# Design review: a minibinder against PtsN

The starting design is a 65-residue, three-helix minibinder set against the PTS IIA-like nitrogen-regulatory protein PtsN from Rhodobacterales.

Target sequence: MILKPEAVRVLSAASSKKRLFHELGGIAELAYGVKQSLAVDALQERESLGPTGVGNGVALPHARLEGLDQVVGALVLLEKPIDFDAVDRQPVDLAFALFAPSDAGVEHLKALALVSRTLRNPAICAKLRANTDPATLYTIVTETQAVQAA

Starting design: QESEEERELRRLEREVNRLFNEVFKGMSPEERREIREAFEESGFWNPNNPSSLRFLLMDLRFQLQ

The two are predicted to dock like this:
């Protein structure tokens, strides 16, 4: 999967899951050219099947979208953690969104598993949480096996 | 004796295993093992957590539509 530098953000004003999804849709539009409203709707559709908060302050919002030719990501660090109905009931401050082509479900599931394994590593999460510079966050994540620099 | 919760977990894990093998049948045994390990290490494939198994099950089902 691919992550562009402009798809990495540190946010101070996203105060709810709904606001985070709007920010993620905006990032998807800016970085990858998909419509924000379609990205938001797709994220909400997947979330309605069950929360994508996987624990330890991490969420993996994900969706399939038309207009993509590969699996792409967005990384957001929230300065203020938000409620996300995560499996461990802790608030979320670290979100990695995945957007996949509608016909790339195998690659989508593989990317989801690899990113999730990476973000269960407490050392990686501590490095990410200690840095408010998006370029530094980008470097930390793209040095892992789960994410390729664009 | 096995509780209703334990029976449900076993049912969920069997279904996840079945769909996983179907979704990834075109991959080598080594590649399938690596992906399975990633799901296990991620916490999605957790036999003691019905929410994680349902999370994974829904995504596997979506792929096969």
């Amino acid at each position: 999967m691919i992550l562009k530098p402009e798809a990495v953000r540190v946010l101070s004003a996203a105060s709810s899951k709904k606001r985070l999804f709007h920010e993620l849709g905006g990032i998807a539009e800016l970085a990858y050219g998909v419509k924000q409203s379609l990205a938001v709707d797709a994220l909400q559709e997947r979330e309605s099947l069950g929360p994508t908060g996987v624990g330890n302050g991490v969420a993996l919002p994900h969706a399939r979208l038309e207009g993509l030719d590969q699996v792409v990501g967005a990384l957001v660090l929230l300065e203020k953690p938000i409620d996300f109905d995560a499996v461990d009931r802790q608030p979320v401050d670290l979100a990695f969104a995945l957007f996949a082509p509608s016909d790339a479900g195998v690659e989508h599931l593989k990317a989801l598993a690899l990113v999730s394994r990476t973000l269960r590593n407490p050392a990686i999460c501590a490095k990410l949480r200690a840095n408010t510079d998006p370029a530094t966050l980008y470097t930390i994540v793209t040095e892992t096996q789960a994410v390729q620099a664009a | 004796q096995e509780s209703e919760e334990e029976r449900e977990l076993r049912r969920l894990e069997r279904e996840v295993n079945r769909l996983f093998n179907e979704v990834f049948k075109g991959m080598s045994p080594e590649e399938r093992r690596e992906i399975r390990e990633a799901f296990e290490e991620s916490g999605f494939w957790n036999p003691n957590n019905p929410s994680s198994l349902r999370f994974l099950l829904m995504d596997l089902r979506f792929q096969l539509q």

The binder's first two helices rest on the target helix spanning Gly105 to Arg120, with binder Phe24 and Phe39 against target Leu109. Its third helix reaches target Arg46, Leu49, Thr52, His62 and Arg64. All structures and outcomes here are model predictions, unverified by experiment.

## 1. F39L/E41M

The predicted affinity conferred by F39L/E41M trails that of the starting design. Originally, binder Phe39 lies against target Leu109 and Ala113, while binder Glu41 forms a salt bridge with target Arg117. The mutations remove a ring and a charge, but the variant cannot be placed reliably, so neither can be singled out.

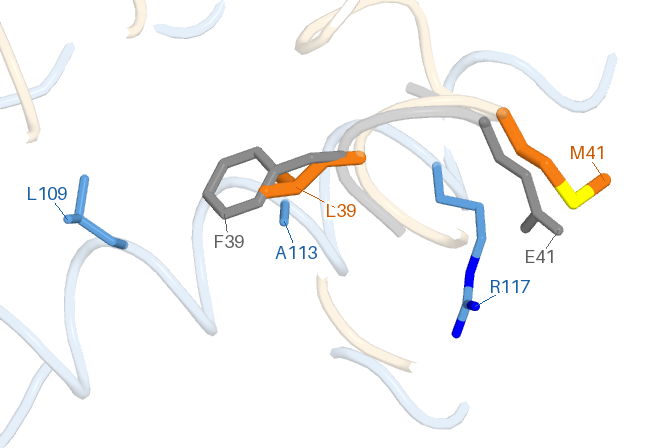
F39L/E41M laid onto the earlier pose, with old side chains gray, new ones orange, and target Leu109, Ala113 and Arg117 blue. These views use one predicted model apiece and draw its polar contacts as dashes; the text counts only contacts that most of the models share.

## 2. V23I/Q63I

The model judges V23I/Q63I beneficial. In helix 1, Val23 only grazes the target, whereas the longer Ile23 settles against target Leu109. In helix 3, Ile63 gives up glutamine's hydrogen bonds to target Arg64 and Gly105, keeps contact with Gly105 and Leu109, and adds His108. Better nonpolar coverage probably outweighs the lost bonds. The pair enters the working design.

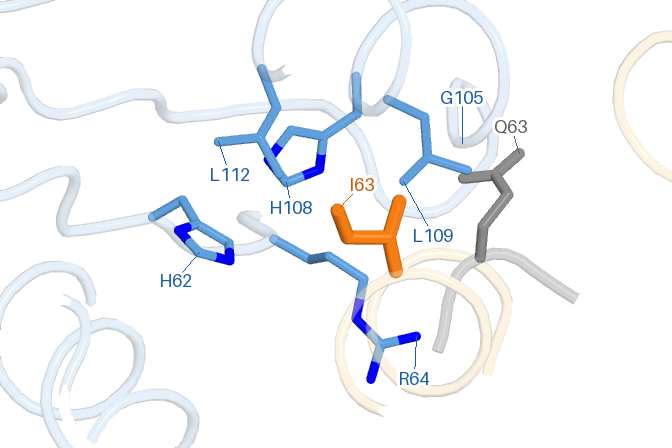
Q63I with target Arg64, Gly105, His108 and Leu109, the old binder laid onto the new pose.

## 3. Q65E

The binder bearing Q65E is predicted to perform like the working design. Either terminal residue makes a backbone hydrogen bond to target Arg64, and the added charge finds no salt bridge. Gln65 stays.

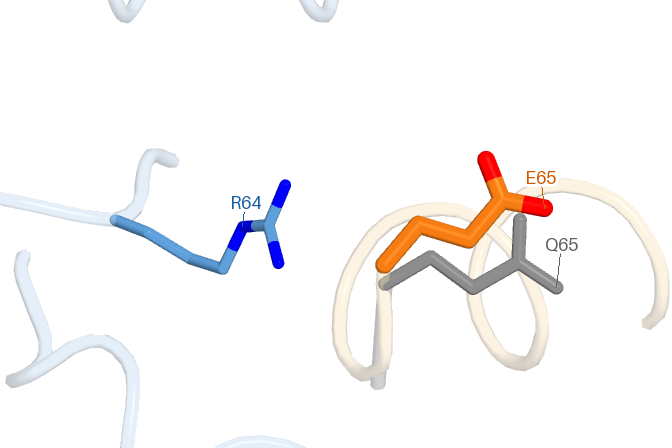
Q65E beside target Arg64.

## 4. E34R/E41W

With E34R/E41W, the modelled association seems to deteriorate sharply. Binder position 34 has no lasting contact either way. Trp41 trades the salt bridge to target Arg117 for packing on Arg120, and the binder shifts, loosening contacts with target Thr52, Leu112 and Ser116. Removing two acids and adding a positive charge may suit this arginine-rich surface poorly. Both glutamates stay.

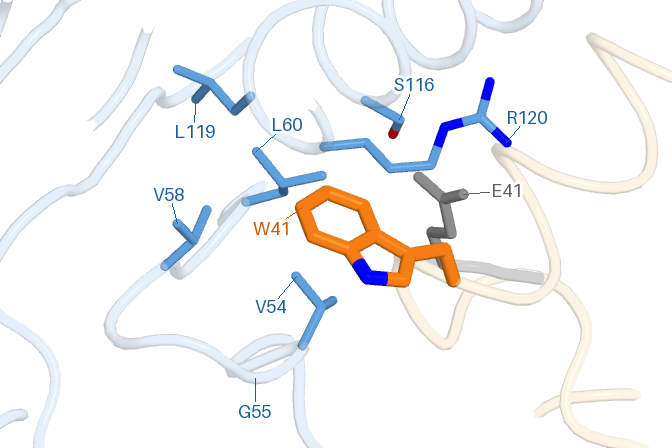
E41W with target Ser116, Leu119 and Arg120, the old binder laid onto the new pose.

## 5. F55M

The expected affinity conferred by F55M exceeds that of the working design. In helix 3, Phe55 touches target Thr52 and Val54, while Met55 keeps only Val54. The contacts do not explain the gain, though a flexible chain may fit this target loop more easily than a rigid ring. Met55 is carried forward.

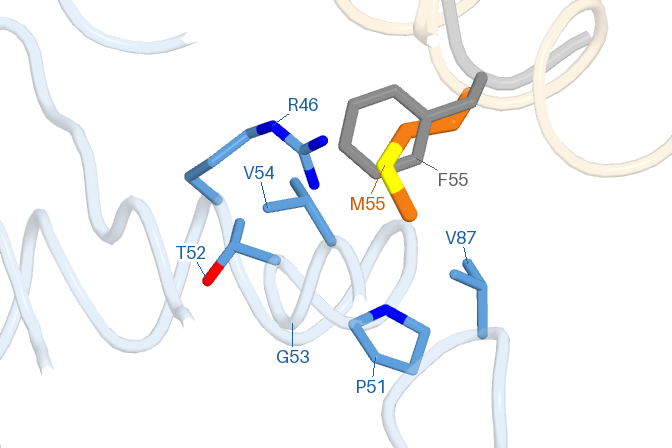
F55M at the target loop from Pro51 to Val54.

## 6. I35L/M55W

The predicted effect of I35L/M55W is detrimental. Binder Leu35 meets target Lys110 as isoleucine does. Trp55 leaves target Val54 for Thr52 and His62 and hydrogen-bonds to the Pro51 backbone, while nearby binder Met58 and Asp59 lose packing. The bulky ring may disturb helix 3, although the leucine could contribute. Neither is kept.

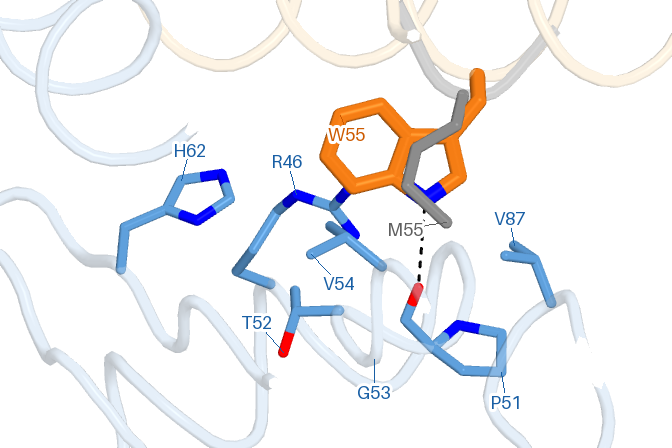
M55W among target Pro51, Thr52, Val54 and His62.

## 7. I23L

The binder bearing I23L underperforms the working design in the model. Leu23 still reaches target Leu109, but contacts with target Arg117 and Gly50 lapse elsewhere. Moving the side chain's branch point may subtly change how the binder sits. Ile23 stays.

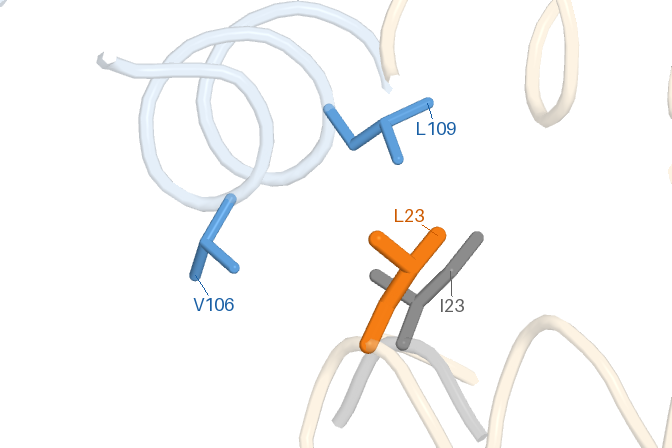
I23L beside target Val106 and Leu109.

## 8. I23T

With I23T, the predicted association seems to hold. The smaller Thr23 only brushes target Val106 and Leu109, while binder Glu34 gains a salt bridge to target Arg117 and binder Leu64 reaches target Gly105 and Leu109. Threonine shares isoleucine's beta branch and leucine does not, so shape may matter more than hydrophobicity here. Ile23 is retained.

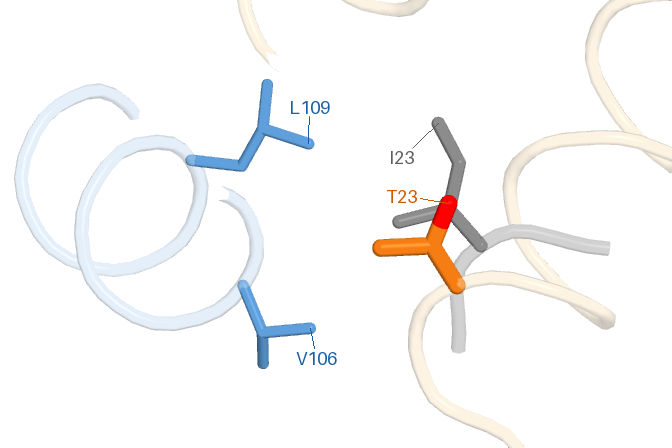
I23T beside target Val106 and Leu109.

## 9. E31D/I63A

The computed affinity conferred by E31D/I63A falls far below that of the working design. Binder Asp31, one carbon shorter than glutamate, loses the salt bridge to target Lys110. Binder Ala63 still touches target Gly105 and Leu109 but no longer His108. Both positions plausibly need their reach, though the cost cannot be divided between them. The pair is dropped.

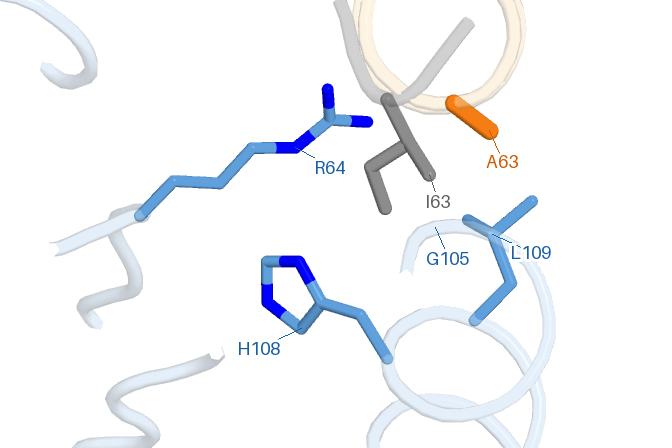
I63A with target Gly105, His108 and Leu109.

## 10. E31K/L57V

The model finds E31K/L57V detrimental. Binder Lys31 replaces the acid paired with target Lys110 by a like charge, and the contact disappears. Binder position 57 stays clear of the target, but valine is a poorer helix former than leucine and could unsettle helix 3. Either could account for the loss, and neither is kept.

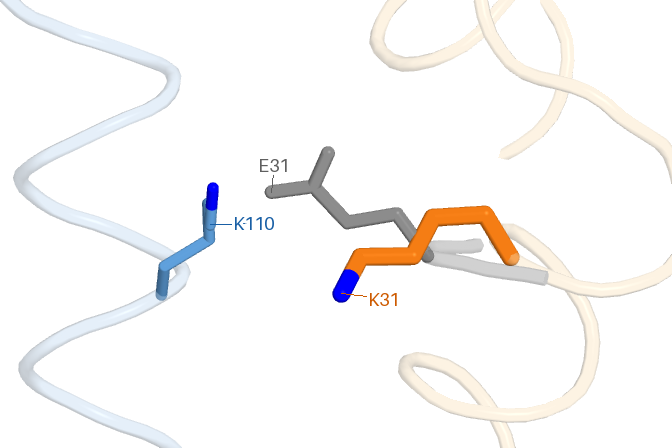
E31K near target Lys110.

## 11. F62Q

The binder bearing F62Q is predicted to underperform the working design by a wide margin. The Phe62 ring in helix 3 lies against target Arg46, Leu49 and Arg64; glutamine offers just a backbone hydrogen bond to Arg64. Neighbouring binder residues also lose target His108, Leu109 and Leu112, suggesting that the ring steadies this helix in the present design. Phe62 stays.

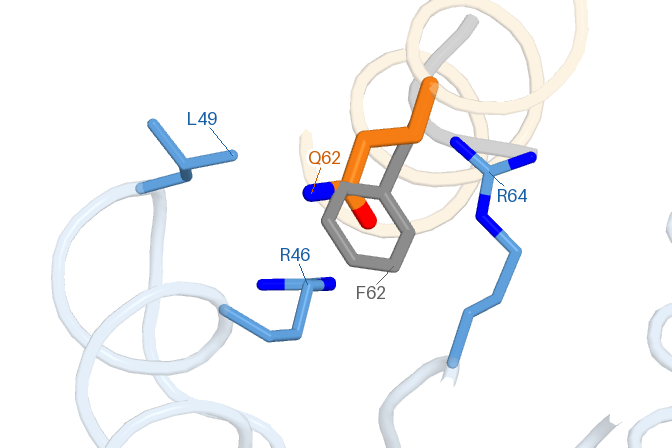
F62Q among target Arg46, Leu49 and Arg64.

## 12. I35Q

With I35Q, the computed association seems to weaken. In helix 2, Ile35 presses against target Lys110, which Gln35 scarcely reaches. Further along, binder Ala38 and Glu41 lose packing on target Arg117. Lysine's hydrocarbon stem probably prefers a nonpolar neighbour to an amide, and the mutation is discarded.

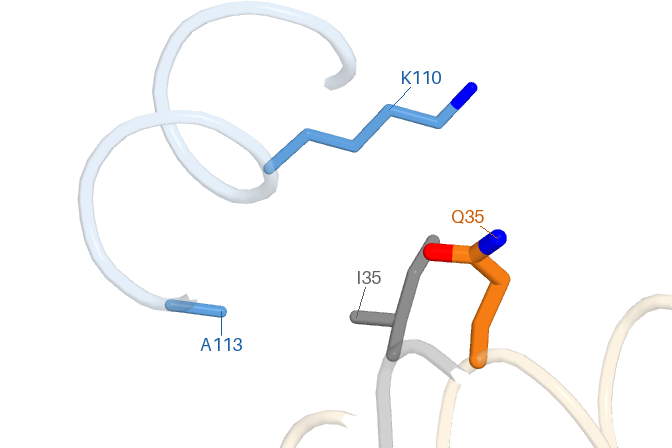
I35Q near target Lys110 and Ala113.

## 13. I35Y/D59T

The predicted affinity conferred by I35Y/D59T far exceeds that of the working design. Binder Tyr35 keeps target Lys110 and extends to Leu114. Binder Thr59 replaces aspartate's salt bridge to target Arg46 with a hydrogen bond and releases His62 and Leu112, while binder Phe39 now reaches that leucine. The ring covers more nonpolar surface, and a neutral residue may be easier to bury at 59, but their contributions are not separated. Both join the working design.

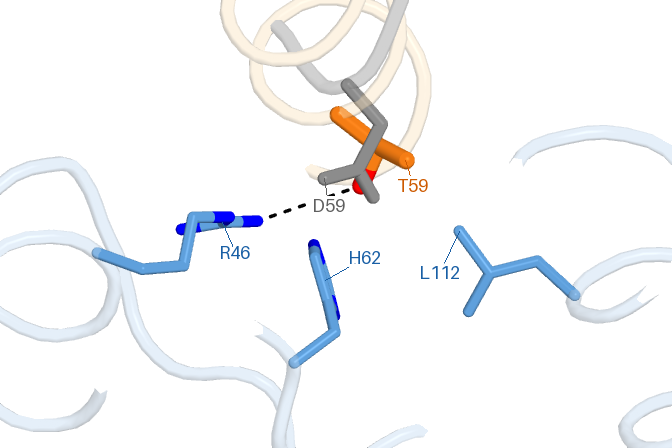
D59T with target Arg46, His62 and Leu112.

## 14. L60I

The modelled effect of L60I is strongly detrimental. Both side chains touch target Leu109 from helix 3. However, binder Phe24 loses that same leucine, binder Glu31 loses its salt bridge to target Lys110, and binder Met55 leaves target Thr52. Branching near the backbone may disrupt how the helices fit together. Leu60 stays.

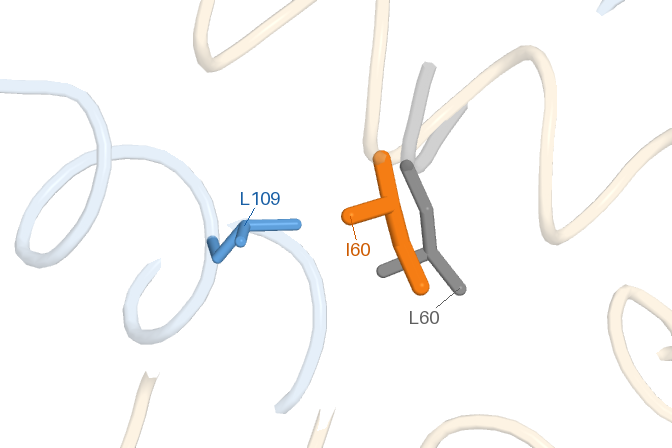
L60I against target Leu109.

## 15. S42A/M58T

The binder bearing S42A/M58T is expected to perform like the working design. Binder Ala42 remains against target Ser116 without serine's hydrogen bond. Binder Thr58 meets target Leu49 more firmly than methionine does, while binder Met55 slips from target Thr52 and Gly53. These changes may be minor or may cancel, and neither is adopted.

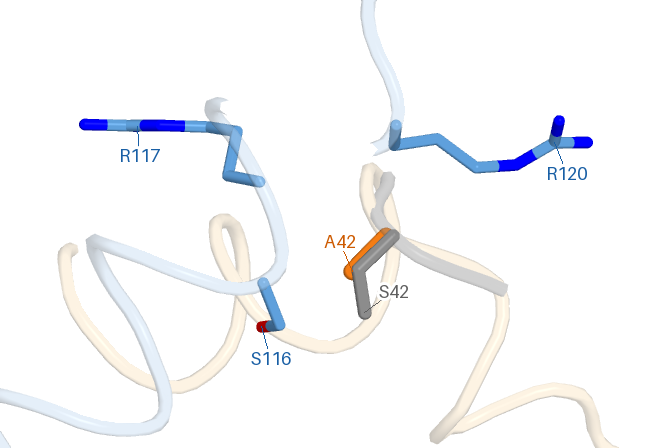
S42A near target Ser116, Arg117 and Arg120.

## 16. M55F

With M55F, the predicted association seems to deteriorate greatly. In the working design, Met55 now touches target Thr52, Gly53, Val54 and Val87. Phenylalanine reaches only Thr52 and Val54, and binder Phe62 loses its backbone hydrogen bond to target Arg64. This reversal supports the inference from round 5 that the loop prefers a flexible chain. Met55 stays.

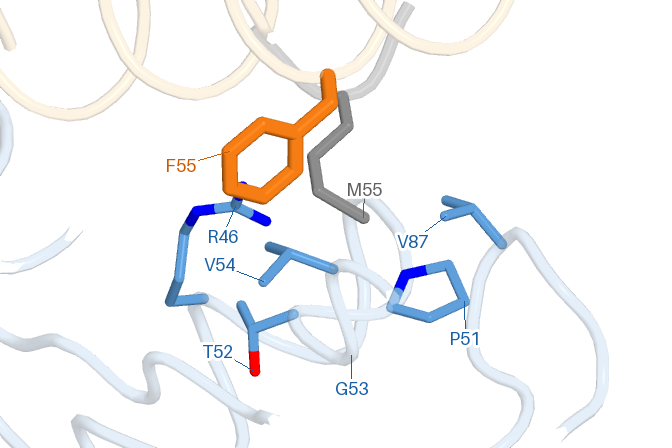
M55F with target Thr52, Gly53, Val54 and Val87.

## 17. A38M/F62Q

The computed affinity conferred by A38M/F62Q roughly equals that of the working design. Binder Gln62 keeps target Arg46 and the backbone bond to Arg64 but loses Leu49, His62 and Ala63. Binder Met38 adds target Leu114, which binder Tyr35 relinquishes, and the salt bridge from binder Glu41 to target Arg117 lapses. F62Q alone is costly in round 11, so either Met38 compensates or the mutations adopted since make the ring less necessary. The working design is unchanged.

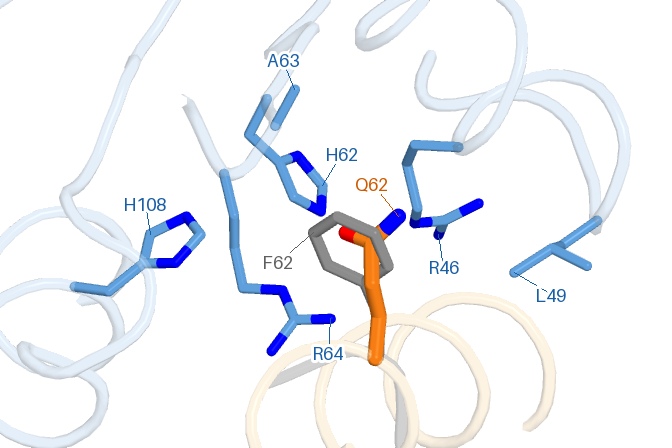
F62Q among target Arg46, Leu49, His62, Ala63 and Arg64.

## 18. L57V/M58T

The model finds L57V/M58T strongly detrimental. Binder Thr58 again meets target Leu49, and Val57 makes no lasting contact, yet the other two helices lose packing on target Lys110, Leu114 and Arg117. Adjacent beta-branched residues may strain helix 3. Rounds 10 and 15 cast more suspicion on Val57, but it is never tested alone. Neither is kept.

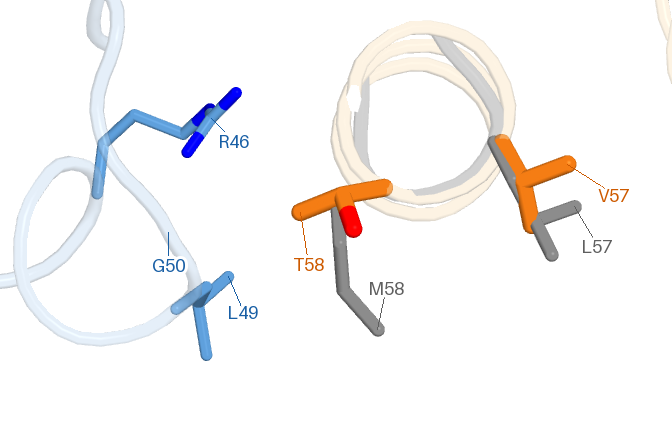
L57V/M58T near target Arg46, Leu49 and Gly50.

## What the predictions favor

The best design is that of round 13, carrying V23I/I35Y/F55M/D59T/Q63I. Its interface is modelled with confidence, and it is predicted to bind far better than the start.

Final design: QESEEERELRRLEREVNRLFNEIFKGMSPEERREYREAFEESGFWNPNNPSSLRMLLMTLRFILQ

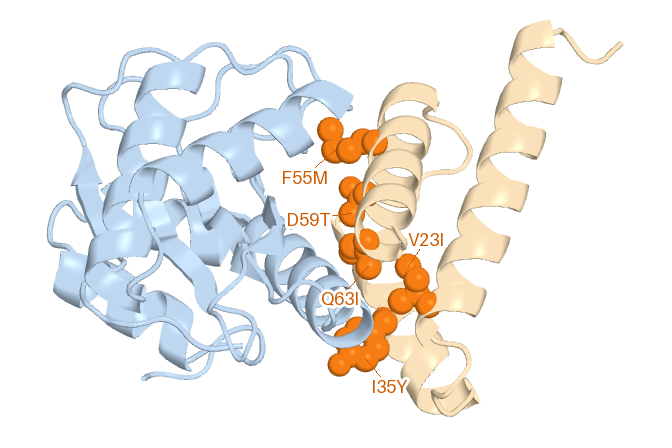
The final complex, with the target pale blue, the binder pale orange and side chains that differ from the start as orange spheres.

The predictions favor close nonpolar coverage of the target helix around Leu109, supplied by binder Ile23, Phe24, Phe39, Leu60 and Ile63. Shape matters: leucine is preferred to isoleucine at 60, while isoleucine or threonine fares better than leucine at 23. Binder Tyr35 extends the coverage to target Lys110 and Leu114, and glutamates at binder positions 31 and 41 pair with target Lys110 and Arg117.

Along helix 3, the model favors flexible Met55 at the target loop around Val54, neutral Thr59 by target Arg46, and an aromatic ring at 62 against target Leu49 and Arg64. Support for Tyr35, Thr59, Ile63 and the two glutamates comes only from paired mutations.

The predictions discourage rings at binder position 55, glutamine at 35, and glutamine at 62 without other changes. Less certainly, they warn against shrinking 63, replacing the glutamates at 31 and 41, or placing valine at 57, even though that position makes no steady contact with the target.